Target, a DUF3892 domain-containing protein from Paraburkholderia: MPRYQVTCITLTGGVRTHQHIATIGFSNGVRWTRQQGVDFLRLAGNSLYIADRQGTVEINVVNDIPPYLRTRADGRYTDNLLALPACGSEL

Starting antibody Fv: VH: EVQLVESGGGVVQPGGSLRLSCAASGFKFSDYIMHWVRQAPGKGLEWVSVIWYNGGFKYYADSVKGRFSISRDDSKNSLYLQMNSLRTEDTALYYCAKDDDKYERRDGLPQQYLDVWGQGTTVTVSS VL: QSVLTQPPSASGTPGQRVTISCSGSSSPSGNAWRNWYQQLPGTAPKLLIYSNNKRPSGVPDRFSGSKSGTSASLAISGLQSEDEADYYCAAQVYPHAYVFGGGTKLTVL

Predicted starting complex, target first:
């Protein structure tokens, strides 16, 4: 089913952690809140990913309070999502 | 072959309620995001509401939030709009519209294009 | 508060080229991609352009779209009498799901 590429993020405040990701963005200028991304991934068959030089890395929900988004590869959480540029700086 | 047919419009007094229906055919209704859009007489298009598949997101224009409720029944290929506390400014032709990215599937983007529209059903709110 | 602004009217003569503008506000949603809809008199709207510049099957290539920053444009070349219609730009608006511009009534003289 739907599979979308995230290309940018925004953070709450100045702390750069996954829990502080406030929004995810797409190359068409669409932006979702963190909770919208979580809700989307909780629907069966939906996926979000990041593309890098090695291919794609999947975004997963981390079931914390509140839940948040993080990339996962080879059974391990990774930091690819935090490496994305801020939304509004893309060409 | 893809068709959307709205029904349930009518004349109602301010403060009244009305339930619109949209019957879908020619596509797998359960896979698609669906919208309501309205057009007051002689005016432009105004987006009203959206419902995602699998009981996902529902969103409303500020002008109807708290008064209108969108729903769907995938087993009946049907979209609904429950309109409560109706006002004269809700008088309009109400369209249902199908969201679709089938024109090109390469984007990997959450886009909303209203590729198929029904003929509309008229709602008149007057005393 | 309108995110997308269109001129209320436009006109041209048969065979000419007409453009219709769609200016986005300074908000983040003003940068979102543009779709365009045509509404012939007495009919439901029809998708004309999606993703800024792409045409659905069945839409003639004399209709084209473009976007630069928050400004988008619909161009109609080889204007024909049947192009007389209302034209709406639209975009997905954060946090709202979708928005239309005010529409442009195109008259073919």
């Amino acid at each position: 089913m739907p599979r979308y590429q995230v290309t940018c993020i925004t953070l709450t405040g100045g702390v750069r952690t996954h829990q502080h990701i406030a929004t995810i963005g797409f190359s068409n200028g669409v932006r979702w809140t963190r909770q919208q991304g979580v809700d989307f991934l909780r629907l069966a068959g939906n996926s979000l990913y990041i593309a890098d030089r090695q291919g794609t890395v999947e975004i997963n929900v981390v079931n914390d309070i509140p839940p948040y988004l993080r990339t996962r590869a080879d059974g391990r959480y990774t930091d690819n999502l935090l490496a994305l540029p801020a939304c509004g700086s893309e060409l | 072959e893809v068709q959307l047919v709205e029904s349930g419009g009518g004349v109602v007094q301010p403060g009244g309620s009305l339930r619109l229906s949209c019957a879908a055919s020619g596509f797998k209704f359960s896979d698609y995001i669906m919208h309501w859009v309205r057009q007051a007489p002689g005016k432009g298009l105004e987006w009203v509401s959206v419902i995602w598949y699998n009981g996902g997101f529902k969103y409303y224009a500020d002008s109807v939030k708290g008064r209108f409720s969108i729903s769907r029944d995938d087993s009946k290929n049907s979209l609904y709009l429950q309109m409560n506390s109706l006002r004269t400014e809700d008088t309009a032709l109400y369209y249902c519209a199908k969201d679709d990215d089938k024109y090109e599937r390469r984007d990997g983007l959450p886009q909303q294009y209203l590729d198929v529209w029904g003929q509309g059903t008229t709602v008149t709110v007057s005393s | 508060q309108s995110v997308l602004t269109q001129p209320p009217s436009a006109s041209g003569t048969p065979g000419q080229r007409v453009t219709i503008s769609c200016s986005g506000s300074s908000s983040p949603s003003g940068n979102a991609w543009r779709n365009w809809y045509q509404q012939l008199p007495g009919t439901a709207p029809k998708l004309l352009i999606y993703s800024n510049n792409k045409r659905p099957s069945g839409v003639p290539d004399r209709f084209s779209g473009s976007k630069s920053g928050t400004s988008a444009s619909l161009a109609i070349s080889g204007l024909q009498s049947e192009d007389e219609a209302d034209y709406y730009c639209a975009a997905q608006v954060y946090p709202h799901a979708y928005v239309f511009g005010g529409g442009t009534k195109l008259t073919v003289l």

The site spans the target's N-terminus (M1 to Q5), the strands and loop from F26 to T33, and a helix bearing Q36, D39 and F40. Binder residues are labelled HC (heavy chain) or LC (light chain) and numbered sequentially along each chain. At the start, CDR-H2 faces the helix, CDR-H3 lies along target Y4, Q5 and the region around F26, and the light chain meets target N28 to T33.

All structures and effects on binding here are computed, not measured. Each variant is compared with its parent, the best design up to that point.

## Variant 1: LC 27 and 29

LC S27→D and LC S29→D together improve predicted binding. Neither CDR-L1 serine has a lasting contact with the target. LC D29 forms a salt bridge with target R31, while LC D27 remains unengaged. The new charge pair is the likely cause, though the mutations are not tested separately. Both are carried forward.

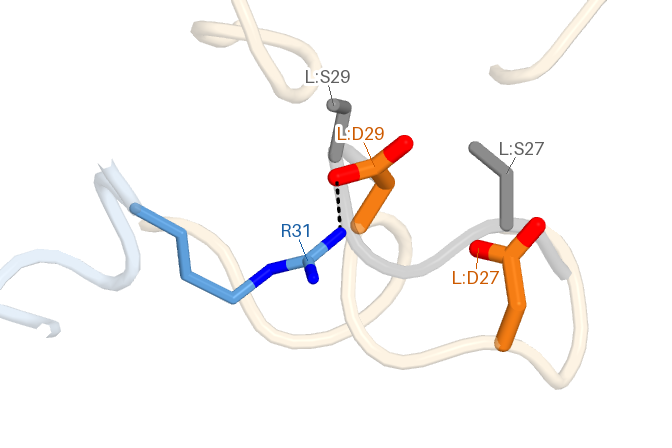
LC S27→D and S29→D beside target R31, with old side chains in gray, new ones in orange and target residues in blue. The close-ups each come from a single predicted structure, whose polar contacts are dashed; the discussion ignores those that don't recur across predictions.

## Variant 2: HC 110 and LC 33

Combining HC P110→A with LC W33→L causes a large predicted loss. In the parent, HC P110 nestles against target Y4, F26, V30 and W32, and its backbone hydrogen-bonds to target N28. LC W33 rests against that asparagine and shares a backbone hydrogen bond with it. The variant cannot be placed reliably on the target. Smaller side chains may leave these surfaces uncovered, but either mutation could be responsible.

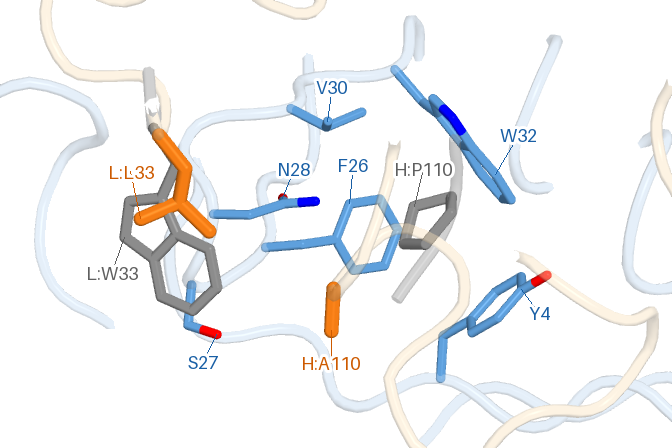
HC P110→A and LC W33→L laid onto the parent's pose, with target Y4, F26, S27, N28, V30 and W32.

## Variant 3: HC 110 and LC 28

Predicted binding is sharply reduced by HC P110→N with LC P28→W. Again no dependable pose emerges. Asparagine would bring a polar amide to the largely nonpolar patch under HC P110, and tryptophan adds considerable bulk where LC P28 lies against target R31. Both variants that replace HC P110 fare badly, suggesting that the proline matters, although each carries a second mutation.

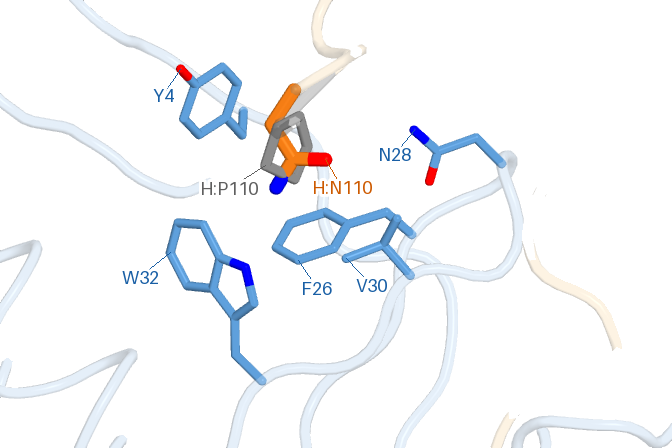
HC P110→N with target Y4, F26, N28, V30 and W32.

## Variant 4: LC 94

LC Y94→D gives a predicted loss. The CDR-L3 tyrosine lies across target T23, R31, W32 and T33, whereas aspartate keeps only the R31 contact. The salt bridge from LC D29 to that arginine also disappears. A carboxylate is costly to shield from water and may suit this spot poorly, so the missing ring need not be the cause. The parent stays.

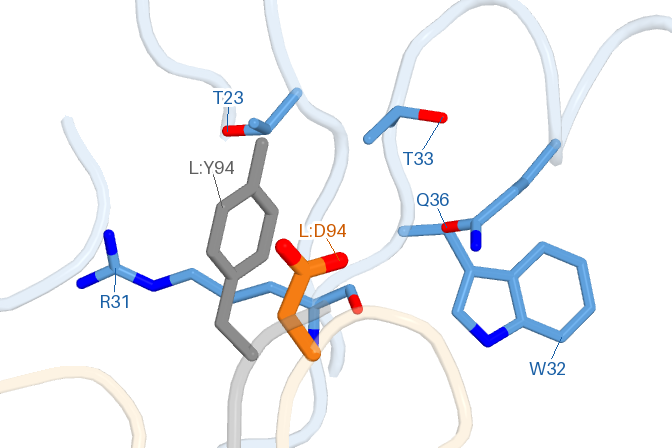
LC Y94→D with target T23, R31, W32, T33 and Q36.

## Variant 5: HC 56 and 103

With HC G56→A and HC Y103→N, predicted binding is improved. The glycine has no regular partner, but alanine reaches target L43, a natural match for a methyl group. HC Y103 leans on target M1 and P2, while asparagine only grazes those residues and target N46. LC H96 also comes against target Q36. The added nonpolar contact may help, but the credit cannot be divided. Both mutations join the parent.

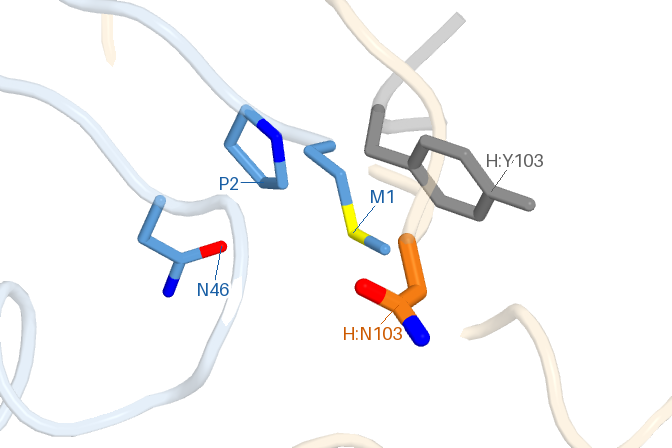
HC Y103→N near target M1, P2 and N46, with the old binder laid onto the new pose.

## Variant 6: HC 57 and LC 96

HC F57→L plus LC H96→D yields a predicted gain. Leucine retains the phenylalanine's contacts with target D39 and L43 but no longer reaches F40. LC H96 touches and hydrogen-bonds to target Q36. Aspartate does neither, and HC Y59 settles against that glutamine instead. Since both mutated positions lose contacts, the gain has no clear structural explanation. This variant becomes the parent.

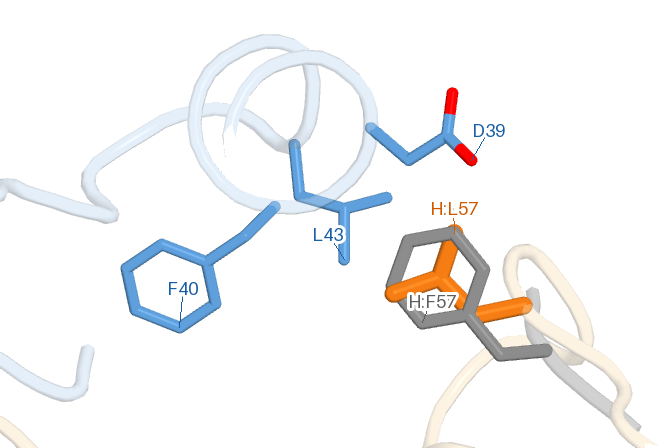
HC F57→L with target D39, F40 and L43.

## Variant 7: HC 108 and LC 94

Pairing HC G108→E with LC Y94→S leaves predicted binding essentially unchanged. The glycine's backbone hydrogen bond with target R3 gives way to faint glutamate contacts with target R3, Y4, Q5 and Y49. Serine only brushes target V30 and R31, where tyrosine covers T23, R31 and T33, and the LC D29 salt bridge is lost. The contacts do not explain why this costs so little. Neither mutation is kept.

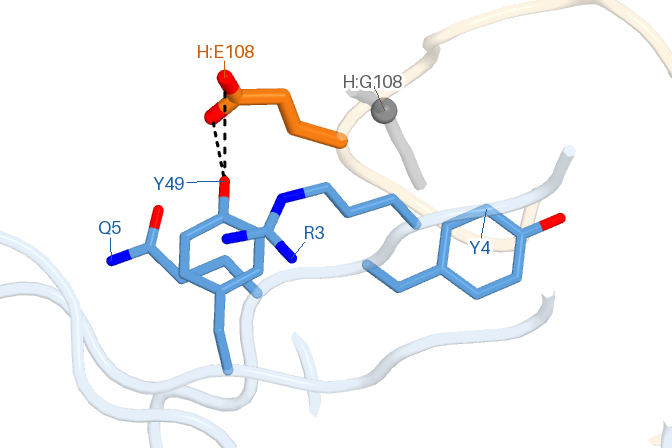
HC G108→E with target R3, Y4, Q5 and Y49.

## Variant 8: HC 101 and 103

HC D101→H and HC N103→R make no appreciable difference to predicted binding. Histidine preserves the aspartate's hydrogen bond to target Y4 and also lies against that residue. Arginine makes firmer contact with target M1 than asparagine does. This part of CDR-H3 seems tolerant of changes in size and charge, perhaps because the hydrogen bond survives. The parent is retained.

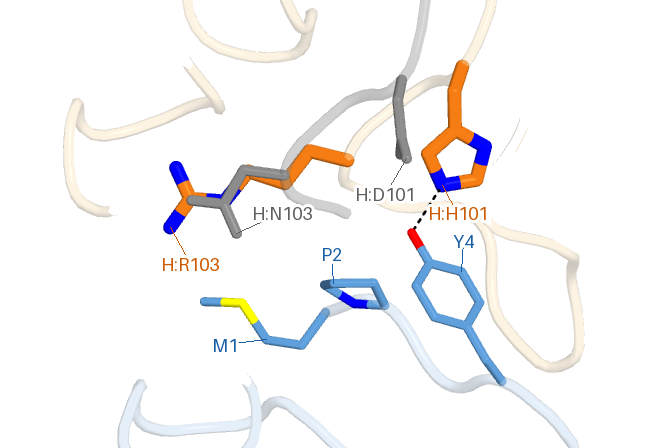
HC D101→H and N103→R with target M1, P2 and Y4.

## Variant 9: HC 53 and 57

A large predicted loss follows HC Y53→R with HC L57→S. In the parent, the tyrosine sits against target P2 and the leucine against target D39 and L43. The variant's position on the target is too uncertain to assign contacts. Trading a ring and a hydrophobic side chain for charged and polar ones plausibly weakens the hold of CDR-H2, though their separate effects are unknown.

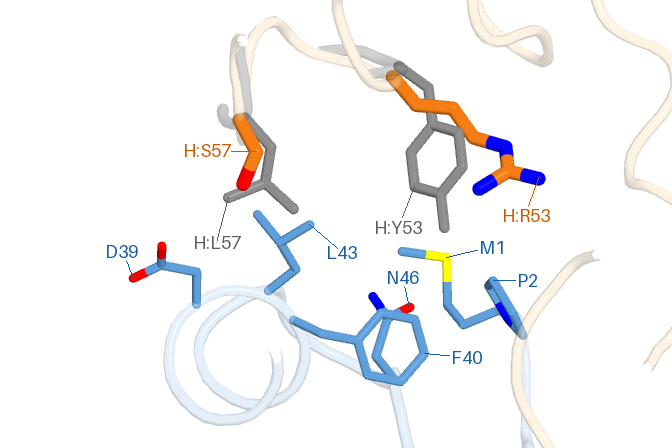
HC Y53→R and L57→S laid onto the parent's pose, with target M1, P2, D39, F40, L43 and N46.

## Variant 10: LC 94

With LC Y94→S alone, predicted binding is about the same, and the parent stays. Serine again only skims target V30 and R31. LC D27 replaces LC D29 as the salt-bridge partner of R31. HC N103 gains a hydrogen bond to the target M1 backbone and HC D107 meets target Y49, while HC Y59 and LC A32 let go of target Q36 and G29, respectively.

The ring therefore appears dispensable, which points to aspartate itself as the problem in variant 4. The result also suggests that HC G108→E is roughly neutral in variant 7.

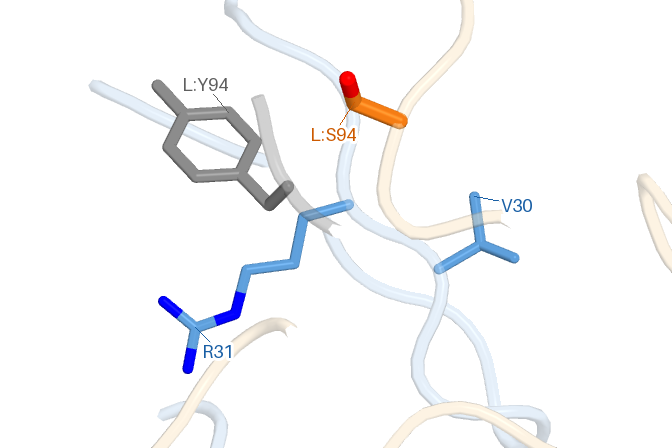
LC Y94→S near target V30 and R31, with the old binder laid onto the new pose.

## Variant 11: LC 32

LC A32→I reduces predicted binding. Alanine fits against target G29 and V30, but the larger isoleucine touches only G29, and the LC D29 salt bridge with target R31 is lost. A branched side chain may be too bulky this close to the target's backbone. Alanine is kept.

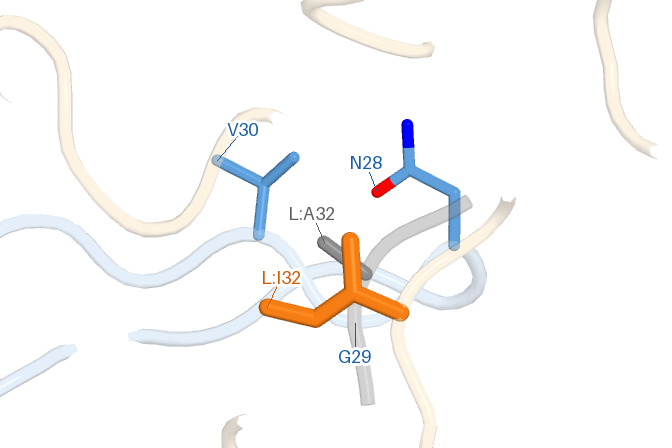
LC A32→I with target N28, G29 and V30.

## Variant 12: LC 93

LC V93→L produces a predicted gain. Valine makes no persistent target contact, whereas the leucine's backbone hydrogen-bonds to the backbone of target R31. HC R105 also gains a hydrogen bond to the target G45 backbone, while HC Y59 leaves target Q36. Because the new bond at LC 93 uses main-chain atoms, leucine probably acts indirectly, by adjusting how CDR-L3 sits. The mutation is carried forward.

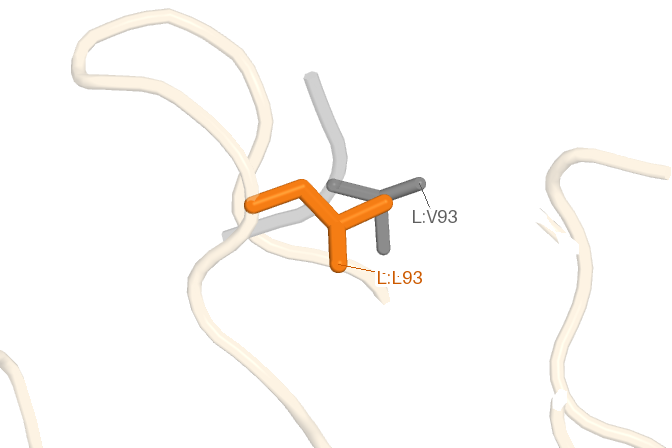
LC V93→L, with no target residue close enough to be drawn.

## Variant 13: HC 57 and 105

Predicted binding is reduced when HC L57→P accompanies HC R105→K. Proline keeps the contact with target D39 but loses L43, as does neighbouring HC A56. HC R105 lies against target M1 and hydrogen-bonds to the backbones of M1 and G45, whereas lysine only grazes target M1 to R3.

The LC L93 backbone bond and the LC P95 contact with target W32 also go. New contacts from HC Y59 to target Q36 and D39, and from the HC D107 backbone to target R3, apparently do not compensate. Either mutation could drive the loss, and neither is kept.

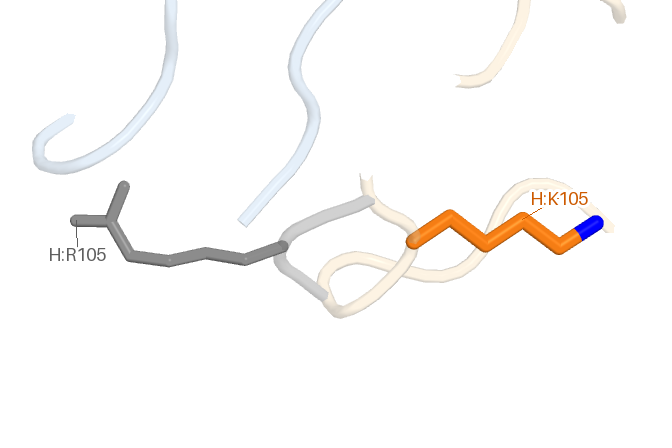
HC R105→K, with the old binder laid onto the new pose and no target residue close enough to be drawn.

## Variant 14: HC 107 and 108

HC D107→K together with HC G108→L results in a predicted loss. The aspartate forms a salt bridge with target R3 and touches target Y49, while the glycine makes backbone hydrogen bonds with target R3 and Q5. Both replacements make only glancing contact around target R3 and Y4. HC R105 loses its bond to target G45, though HC Y59 regains target Q36. Placing lysine beside an arginine is a plausible cause, but the leucine may contribute. The parent stands.

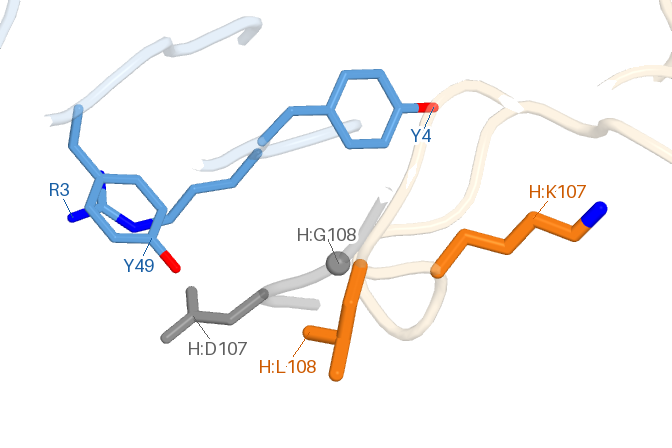
HC D107→K and G108→L with target R3, Y4 and Y49.

## Variant 15: HC 107

HC D107→Y on its own greatly reduces predicted binding. Tyrosine finds no stable partner, so the salt bridge with target R3 and the contact with target Y49 vanish. The hydrogen bonds from HC G108 to target R3 and from HC R105 to target G45 go too. The aspartate thus appears to help hold this stretch of CDR-H3 in place, and it is retained.

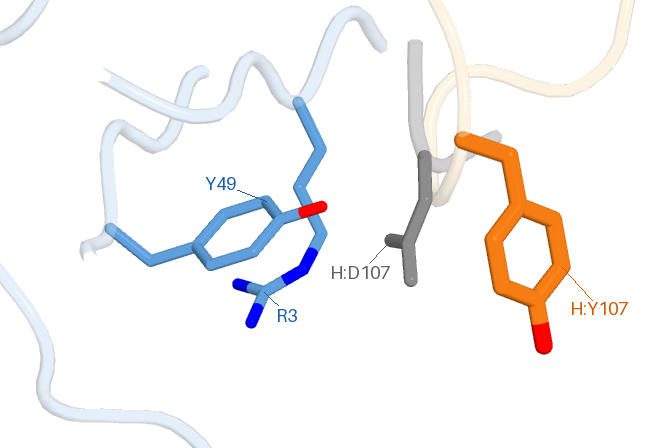
HC D107→Y with target R3 and Y49.

## Final design

Variant 12 is the best overall, with a confidently modelled interface and much better predicted binding than the start. It carries HC G56→A, F57→L and Y103→N, and LC S27→D, S29→D, V93→L and H96→D.

Final sequence: VH: EVQLVESGGGVVQPGGSLRLSCAASGFKFSDYIMHWVRQAPGKGLEWVSVIWYNGALKYYADSVKGRFSISRDDSKNSLYLQMNSLRTEDTALYYCAKDDDKNERRDGLPQQYLDVWGQGTTVTVSS VL: QSVLTQPPSASGTPGQRVTISCSGSSDPDGNAWRNWYQQLPGTAPKLLIYSNNKRPSGVPDRFSGSKSGTSASLAISGLQSEDEADYYCAAQLYPDAYVFGGGTKLTVL

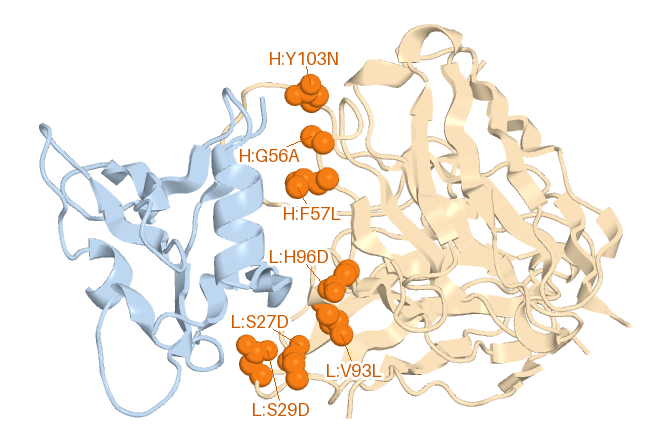
The final complex, with the target in pale blue, the binder in pale orange and side chains that differ from the start as orange spheres.

## What the target wants

The predictions favor acidic partners for the target's arginines. The clearest case is HC D107 facing target R3, with support for a CDR-L1 aspartate near target R31. They also favor nonpolar or aromatic contacts: HC P110 on the target Y4, F26, V30 and W32 patch, HC A56 and L57 at target L43, HC Y53 at target P2, and LC W33 at target N28. Evidence for these comes only from paired mutations.

Hydrogen bonds to the target's backbone from HC R105, HC G108 and LC L93 complete the interface, and leucine is preferred to valine at LC 93. HC 101, HC 103 and LC 94 allow some variation. The predictions argue against aspartate at LC 94, a bulky branched residue at LC 32, and replacing HC D107 with an aromatic or basic residue. They also advise caution in changing HC P110 or making the CDR-H2 contacts more polar.